# Editing a minibinder against HypA

Target, the hydrogenase maturation factor HypA from Alphaproteobacteria: MHELSITRNIVAIVAEAAKGRPVDRVTLEVGRLSGVMSTAIAFCFDVVAKGTALEAAQLQIKEIDGRARCHDCGDEFDTPDLYTSCPCGSHRFTRLRGEELKIKTMELREVA

Starting minibinder, 86 residues: NPPEKFKSSQEVRRFLQEYEAILGSGEFTPREEKELIRLLREKGYTPNQAEDLAGLYDTYMLMRNAGHEFTESNLQMLKKMANAII

Backbone model:
Amino acid sequence: MHELSITRNIVAIVAEAAKGRPVDRVTLEVGRLSGVMSTAIAFCFDVVAKGTALEAAQLQIKEIDGRARCHDCGDEFDTPDLYTSCPCGSHRFTRLRGEELKIKTMELREVA
Amino acid sequence: NPPEKFKSSQEVRRFLQEYEAILGSGEFTPREEKELIRLLREKGYTPNQAEDLAGLYDTYMLMRNAGHEFTESNLQMLKKMANAII
């Protein structure tokens, strides 16, 4: 399953970066066009984080709305789904955001 | 015939329990994953669907082995994930 593999990778990356320090919070950015279901990531996180540095961590997910720039008219426009085209009728556009799947921040507990 | 989406949380639980009865209650190993994918393919799932459903089963086994309760909320999430695959 896509979200389980993604979550395992996120936990592994954060745990390695934590270097044995407990993690208090992880903030993810997940684009609405990413094909990843944020609620499934949160569900998998609770399961996968047990027994790791992230066991007590708060997971925060910031969903990023889609946006694109048209090559024909030059306007920026919202892309609430993958099927949205420029209001001018063009299909020639570049996605500016909405496909993110990344660790934005992690907050570690300082250990003496 | 293509497999149908799950209509209830109990259908998804029964689906997962059926494969648990076949594969056993131990750790979900790469060998068991290959066997599960083969069984799902025989049931009519595409290769991608079978791989993704095996991942859902992996999540189910992690929950069961960790002693998580299968609340209605958890079963509804498993159903939502399964139906997104199918």

The site joins the target's N-terminal residues, M1 to S5 and R8, with a stretch from M37 to K50 that includes helical F43, C44 and V47. At the start, the binder's helix 3 lies against target L4, F43 and V47, with binder D58 forming a salt bridge to target R8. Its helix 4 covers target M1, M37, T39, A40 and F43.

All structures and binding outcomes here are computed, and none has been tested by experiment. Each step edits the template, meaning the best design so far.

## Step 1: G55→E

Problem: What is the predicted binding consequence of G55→E?

Solution: Improvement. In helix 3, glycine only grazes target M1 and L4, whereas glutamate hydrogen-bonds to target S5. Reaching that hydroxyl with an acceptor probably explains the gain. E55 joins the template.

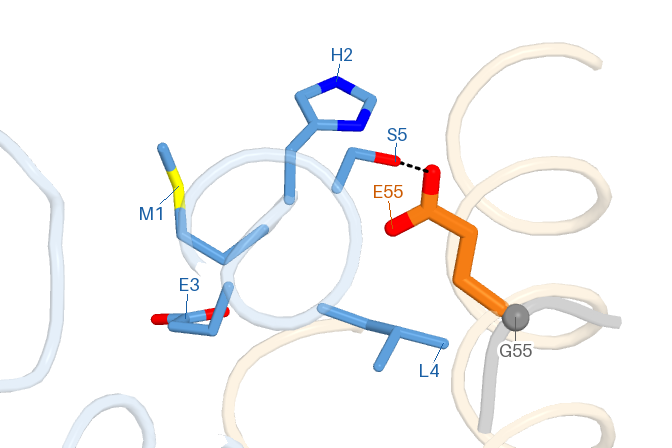
G55→E near target M1, H2, E3, L4 and S5, with the old side chain gray, the new one orange and target residues blue. In every panel, a dashed line is a polar contact in that particular model; only those that persist from model to model count as bonds in the text.

## Step 2: D52→Q

Problem: Does D52→Q bring about stronger predicted binding than the template's?

Solution: No; the two roughly match. Either helix 3 residue rests against target M1 and hydrogen-bonds to its backbone, suggesting that the negative charge is dispensable. Binder A84 also picks up contact with M1. The template keeps D52.

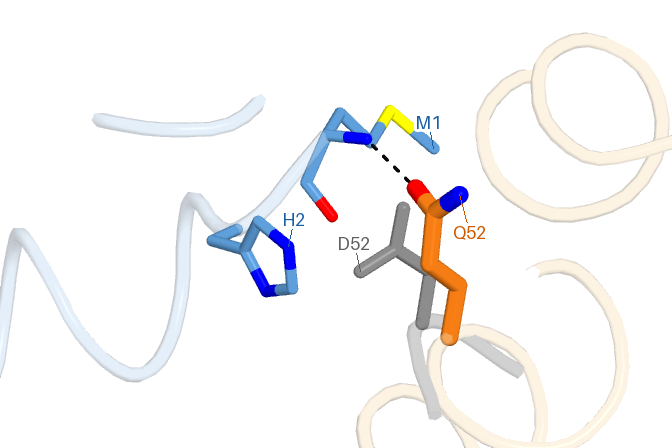
D52→Q beside target M1 and H2.

## Step 3: L78→F

Problem: Does L78→F reduce how well the binder is expected to hold the target?

Solution: Yes, the expected hold is reduced. L78 in helix 4 sits against target F43. A second aromatic ring might crowd that spot, but the variant cannot be placed reliably, so no contacts confirm this. L78 stays.

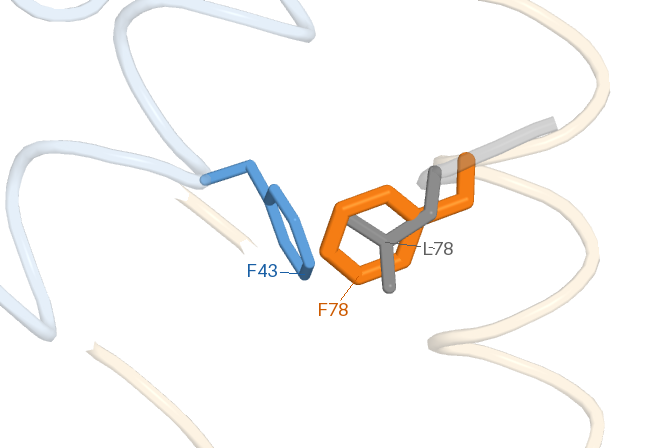
L78→F beside target F43.

## Step 4: D52→M, L78→I and K80→Y

Problem: Briefly, what is the predicted binding consequence of combining D52→M, L78→I and K80→Y?

Solution: A steep decline. In the template, D52, L78 and K80 meet target M1, F43 and M37, respectively. The variant's arrangement on the target is uncertain, and no single edit can be blamed. None is kept.

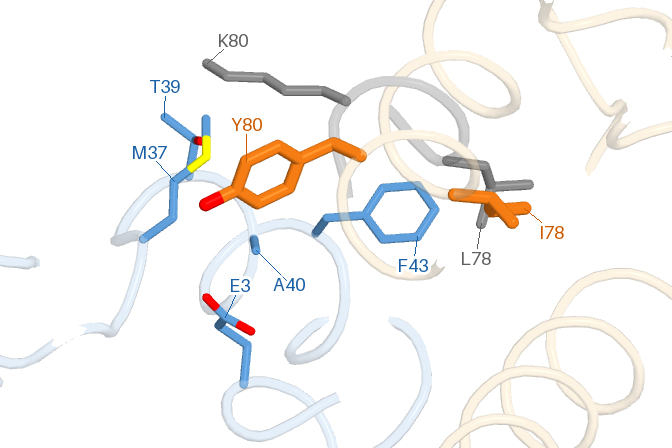
K80→Y and L78→I with target E3, M37, T39, A40 and F43.

## Step 5: L78→V

Problem: Does L78→V strengthen modelled binding?

Solution: No, modelled binding weakens greatly. Leucine touches target F43, while the valine variant yields no trustworthy complex. Valine is shorter and less suited to helices; taken with phenylalanine, it suggests that leucine's particular shape matters. The template is unchanged.

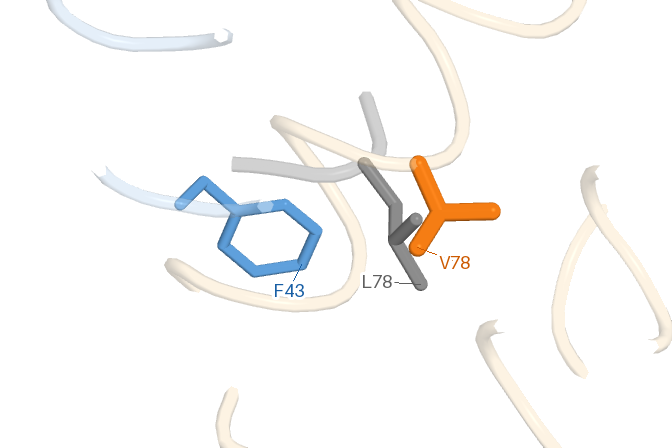
L78→V beside target F43.

## Step 6: M77→H

Problem: Does M77→H loosen the binder's predicted hold?

Solution: Yes, by a large margin. M77 in helix 4 lies across target T39 and F43. Rigid, more polar histidine may fit this surface poorly, although the variant's placement is too uncertain to tell. M77 stays.

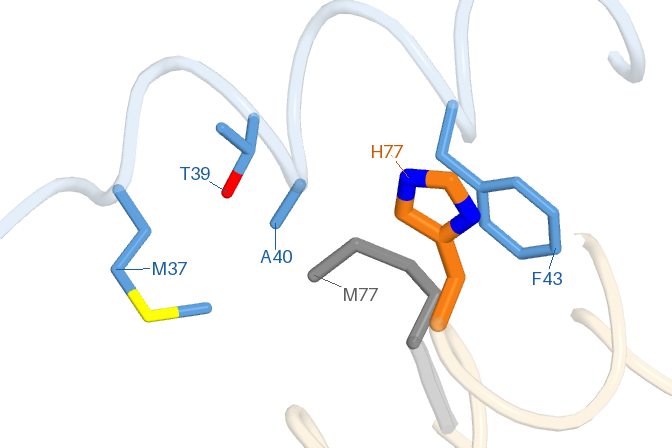
M77→H with target M37, T39, A40 and F43.

## Step 7: T59→L

Problem: What does T59→L do to predicted binding?

Solution: A large improvement. Threonine in helix 3 meets only target F43, while leucine reaches L4, F43, C44 and V47. Filling this hydrophobic patch with a larger, nonpolar side chain apparently outweighs binder M81's lost contact with F43. L59 joins the template.

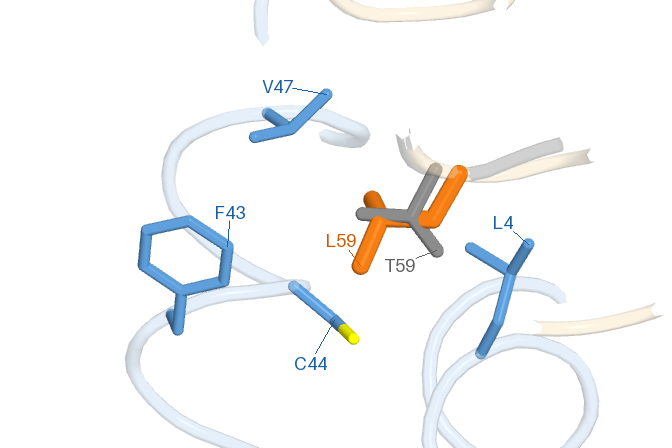
T59→L among target L4, F43, C44 and V47.

## Step 8: L62→D

Problem: Is L62→D expected to give stronger binding than the template's?

Solution: No, expected binding is far weaker. Leucine in helix 3 rests on target V47, which aspartate scarcely reaches. Binder D52 and E55 also rearrange their contacts with the target's N-terminus. A short, charged side chain probably suits this nonpolar surface badly. L62 stays.

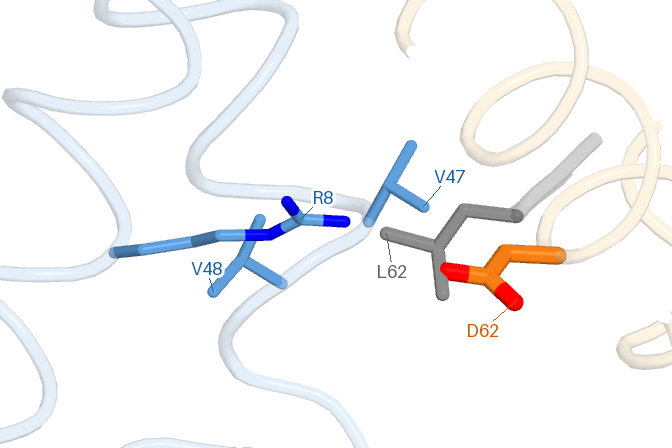
L62→D with target R8, V47 and V48.

## Step 9: L62→W

Problem: Does L62→W reduce the binder's computed hold on the target?

Solution: Yes, the computed hold is reduced. Tryptophan keeps leucine's contact with target V47 and adds L4, R8 and V48, so the contacts alone do not explain the decline. The bulky ring may fit only with strain. The edit is dropped.

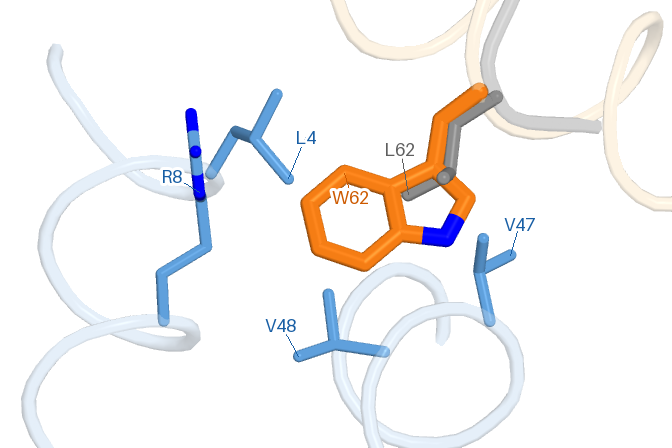
L62→W with target L4, R8, V47 and V48.

## Step 10: A66→K

Problem: Which word describes the predicted binding consequence of A66→K?

Solution: Improvement. Alanine in helix 3 has no lasting contact with the target. Lysine hydrogen-bonds to the backbone of target V47, V48 and K50, lies against K50, and bonds to it through its own backbone too. Its ammonium group plausibly caps carbonyls exposed where the target helix ends. K66 joins the template.

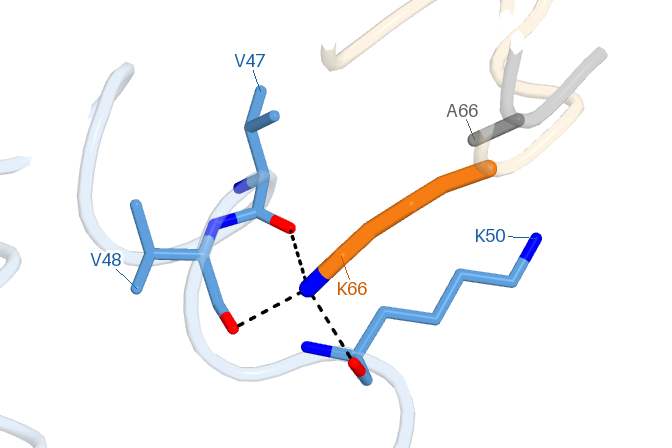
A66→K with target V47, V48 and K50.

## Step 11: K80→V

Problem: Does K80→V bring about stronger modelled binding?

Solution: No; it is about level with the template. Both lysine and valine touch target M37 from helix 4, suggesting that this contact needs some nonpolar surface but no charge. The template keeps K80.

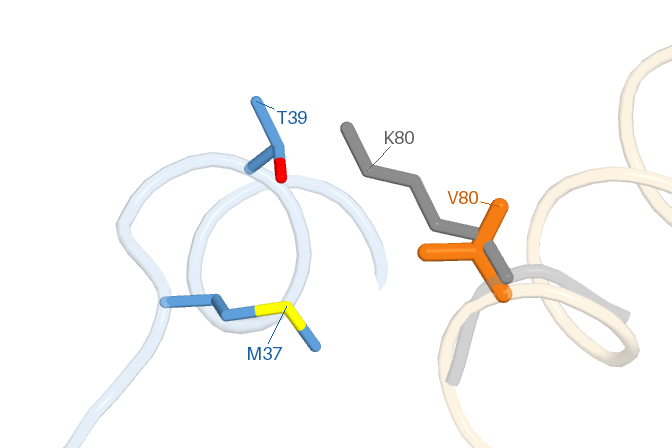
K80→V beside target M37 and T39.

## Step 12: N74→Y

Problem: Is N74→Y predicted to weaken the binder's hold?

Solution: Yes, severely. Like asparagine, tyrosine meets target F43 from helix 4, and it adds a hydrogen bond to target D46. Elsewhere, binder H68 replaces K66 in bonding to the target's V47 backbone, binder K80 leaves target M37, and binder M81 trades target M1 for F43. The large ring may shift the interface unfavorably. N74 stays.

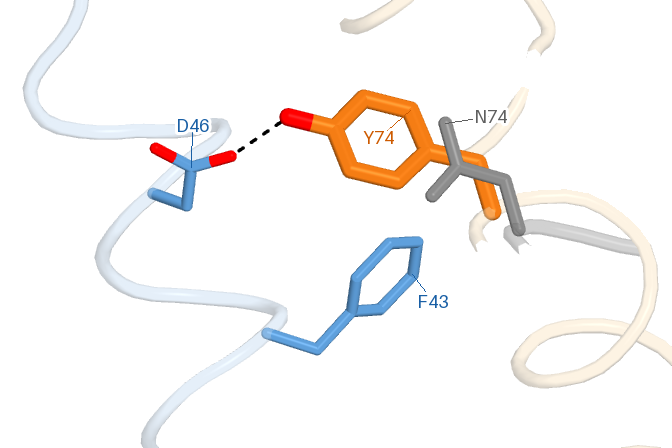
N74→Y beside target F43 and D46.

## Step 13: D52→F

Problem: What is the computed effect of D52→F on binding?

Solution: Negligible. Phenylalanine gives up aspartate's hydrogen bond to the target's M1 backbone but lies against both M1 and H2, while binder M77 loses target A40. The added packing may offset the losses. The template keeps D52.

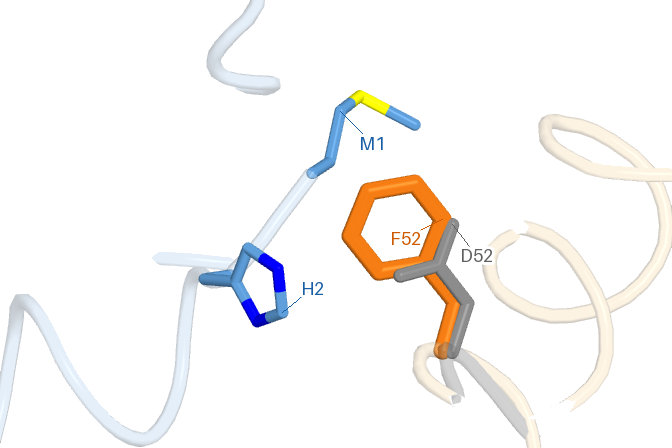
D52→F beside target M1 and H2.

## Step 14: N74→V

Problem: Does N74→V give stronger predicted binding than the template's?

Solution: No, predicted binding weakens. Valine still touches target F43, though binder K66 no longer packs against target K50. With tyrosine also faring poorly, the position may prefer a small polar residue, but the contacts leave the reason open. N74 stays.

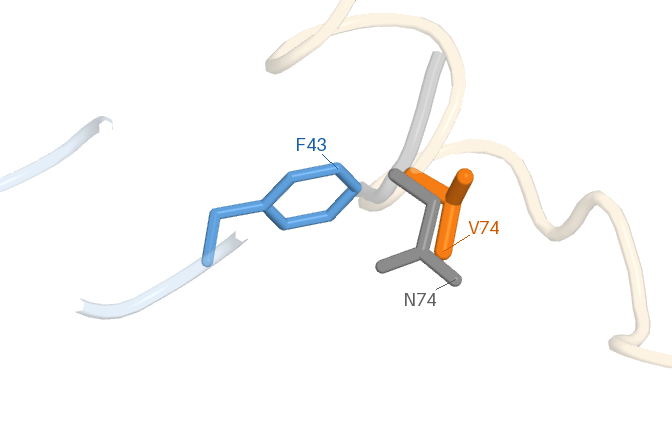
N74→V beside target F43.

## Step 15: K66→L

Problem: Does K66→L lessen the modelled hold on the target?

Solution: Yes, the modelled hold slackens. Leucine cannot make lysine's side-chain hydrogen bonds to the backbone of target V47, V48 and K50, and merely brushes V47 and K50. Binder H68 also loses contact with K50. This supports a preference for a long hydrogen-bond donor, and K66 stays.

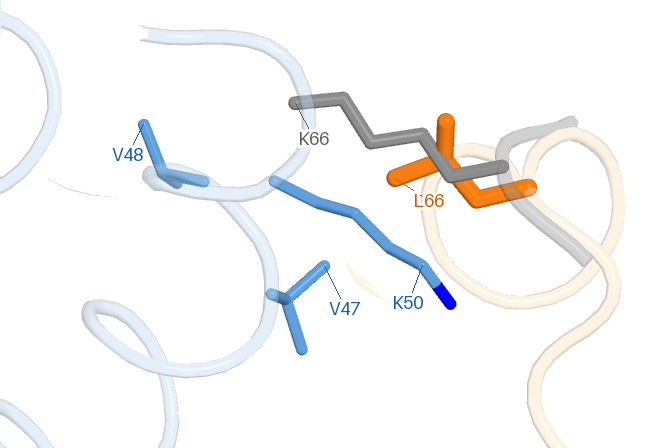
K66→L with target V47, V48 and K50.

## Step 16: E55→R

Problem: What verdict sums up the predicted binding consequence of E55→R?

Solution: Decline. In this template, glutamate touches target H2 and L4 and hydrogen-bonds to S5 and the backbone of E3 and L4. Arginine only rests against target M1 and H2, and binder K66 and K80 lose packing. Accepting those hydrogen bonds seems to matter more than removing a like charge near target E3. E55 stays.

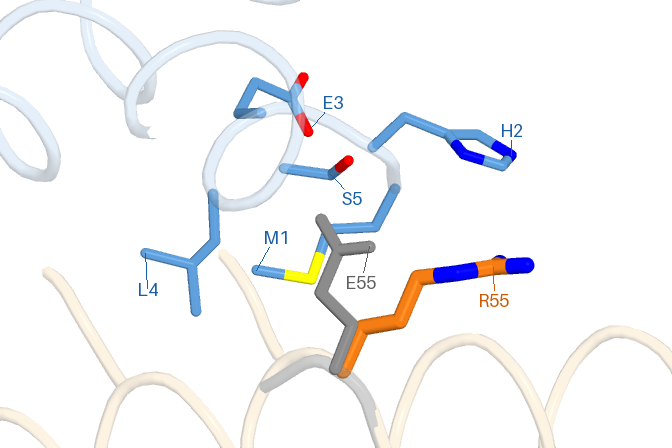
E55→R with target M1, H2, E3, L4 and S5.

## Step 17: D52→Q, L62→I and H68→I

Problem: Do D52→Q, L62→I and H68→I together strengthen predicted binding?

Solution: Yes, stronger binding is predicted. Q52 preserves the contacts with target M1, I62 reaches target L4 as well as V47, and loop residue I68 meets target V47 and K50 as histidine does. Binder K66 loses its own backbone's bond to K50. Better nonpolar packing may be responsible, but no edit can be credited separately; D52→Q alone is neutral in an earlier template. All three are carried forward.

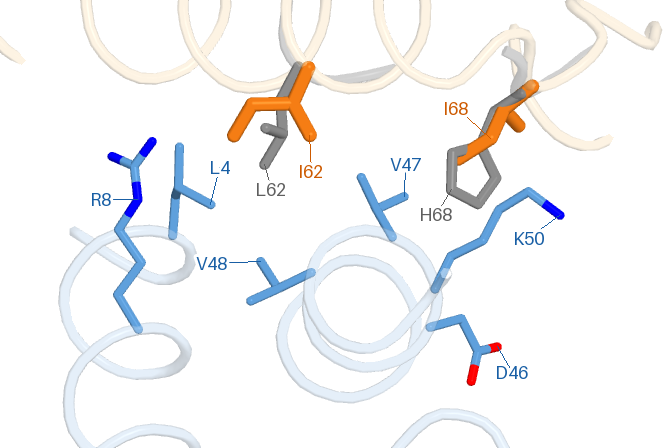
L62→I and H68→I with target L4, R8, D46, V47, V48 and K50.

## Step 18: I62→V

Problem: Does I62→V reduce the binder's expected hold?

Solution: No, the expected hold is essentially unaffected. Valine loses target L4 but retains V47, suggesting that a modest nonpolar side chain against V47 is enough. The template keeps I62.

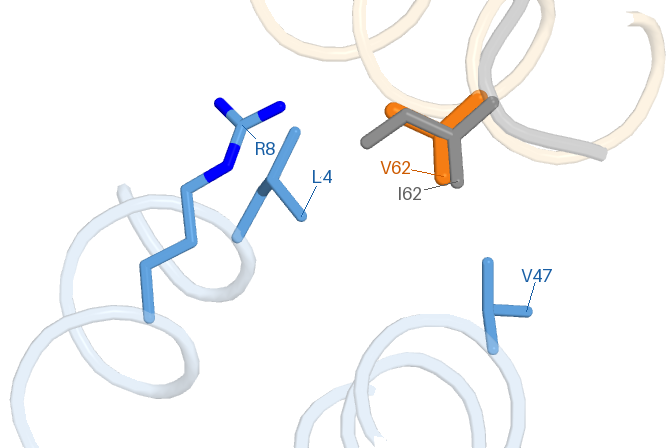
I62→V with target L4, R8 and V47.

## The best design

The best design carries D52→Q, G55→E, T59→L, L62→I, A66→K and H68→I. It is predicted to bind far better than the start, with a confidently modelled interface.

Final sequence: NPPEKFKSSQEVRRFLQEYEAILGSGEFTPREEKELIRLLREKGYTPNQAEQLAELYDLYMIMRNKGIEFTESNLQMLKKMANAII

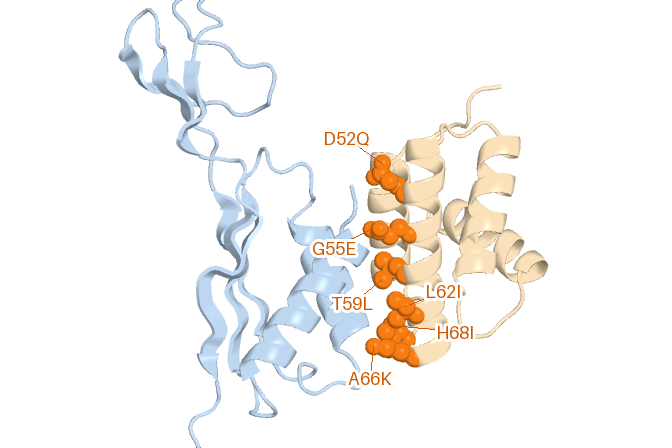
The whole final complex, with the target pale blue, the binder pale orange and side chains that differ from the start as orange spheres.

## What HypA wants from a binder

The predictions favor an aliphatic center on the binder's helix 3, with L59 covering target L4, F43, C44 and V47, and isoleucine or valine at 62 against V47. Binder M63 and I68 extend that packing. At the edges they favor polar side chains that reach the target's backbone: E55 accepting hydrogen bonds near the N-terminus and K66 donating them to V47, V48 and K50. Binder D58 retains its salt bridge to target R8, though no edit tests it.

On helix 4, the predictions favor keeping N74 and M77 against target F43, and keeping L78, although it is not among the final contacts. Binder positions 52 and 80 are more forgiving, accepting glutamine or phenylalanine and valine, respectively.

They disfavor aspartate or tryptophan at 62, arginine at 55, leucine at 66, tyrosine or valine at 74, histidine at 77, and phenylalanine or valine at 78. Added contacts appear to help predicted binding only when the side chain's size and chemistry suit the surface it meets.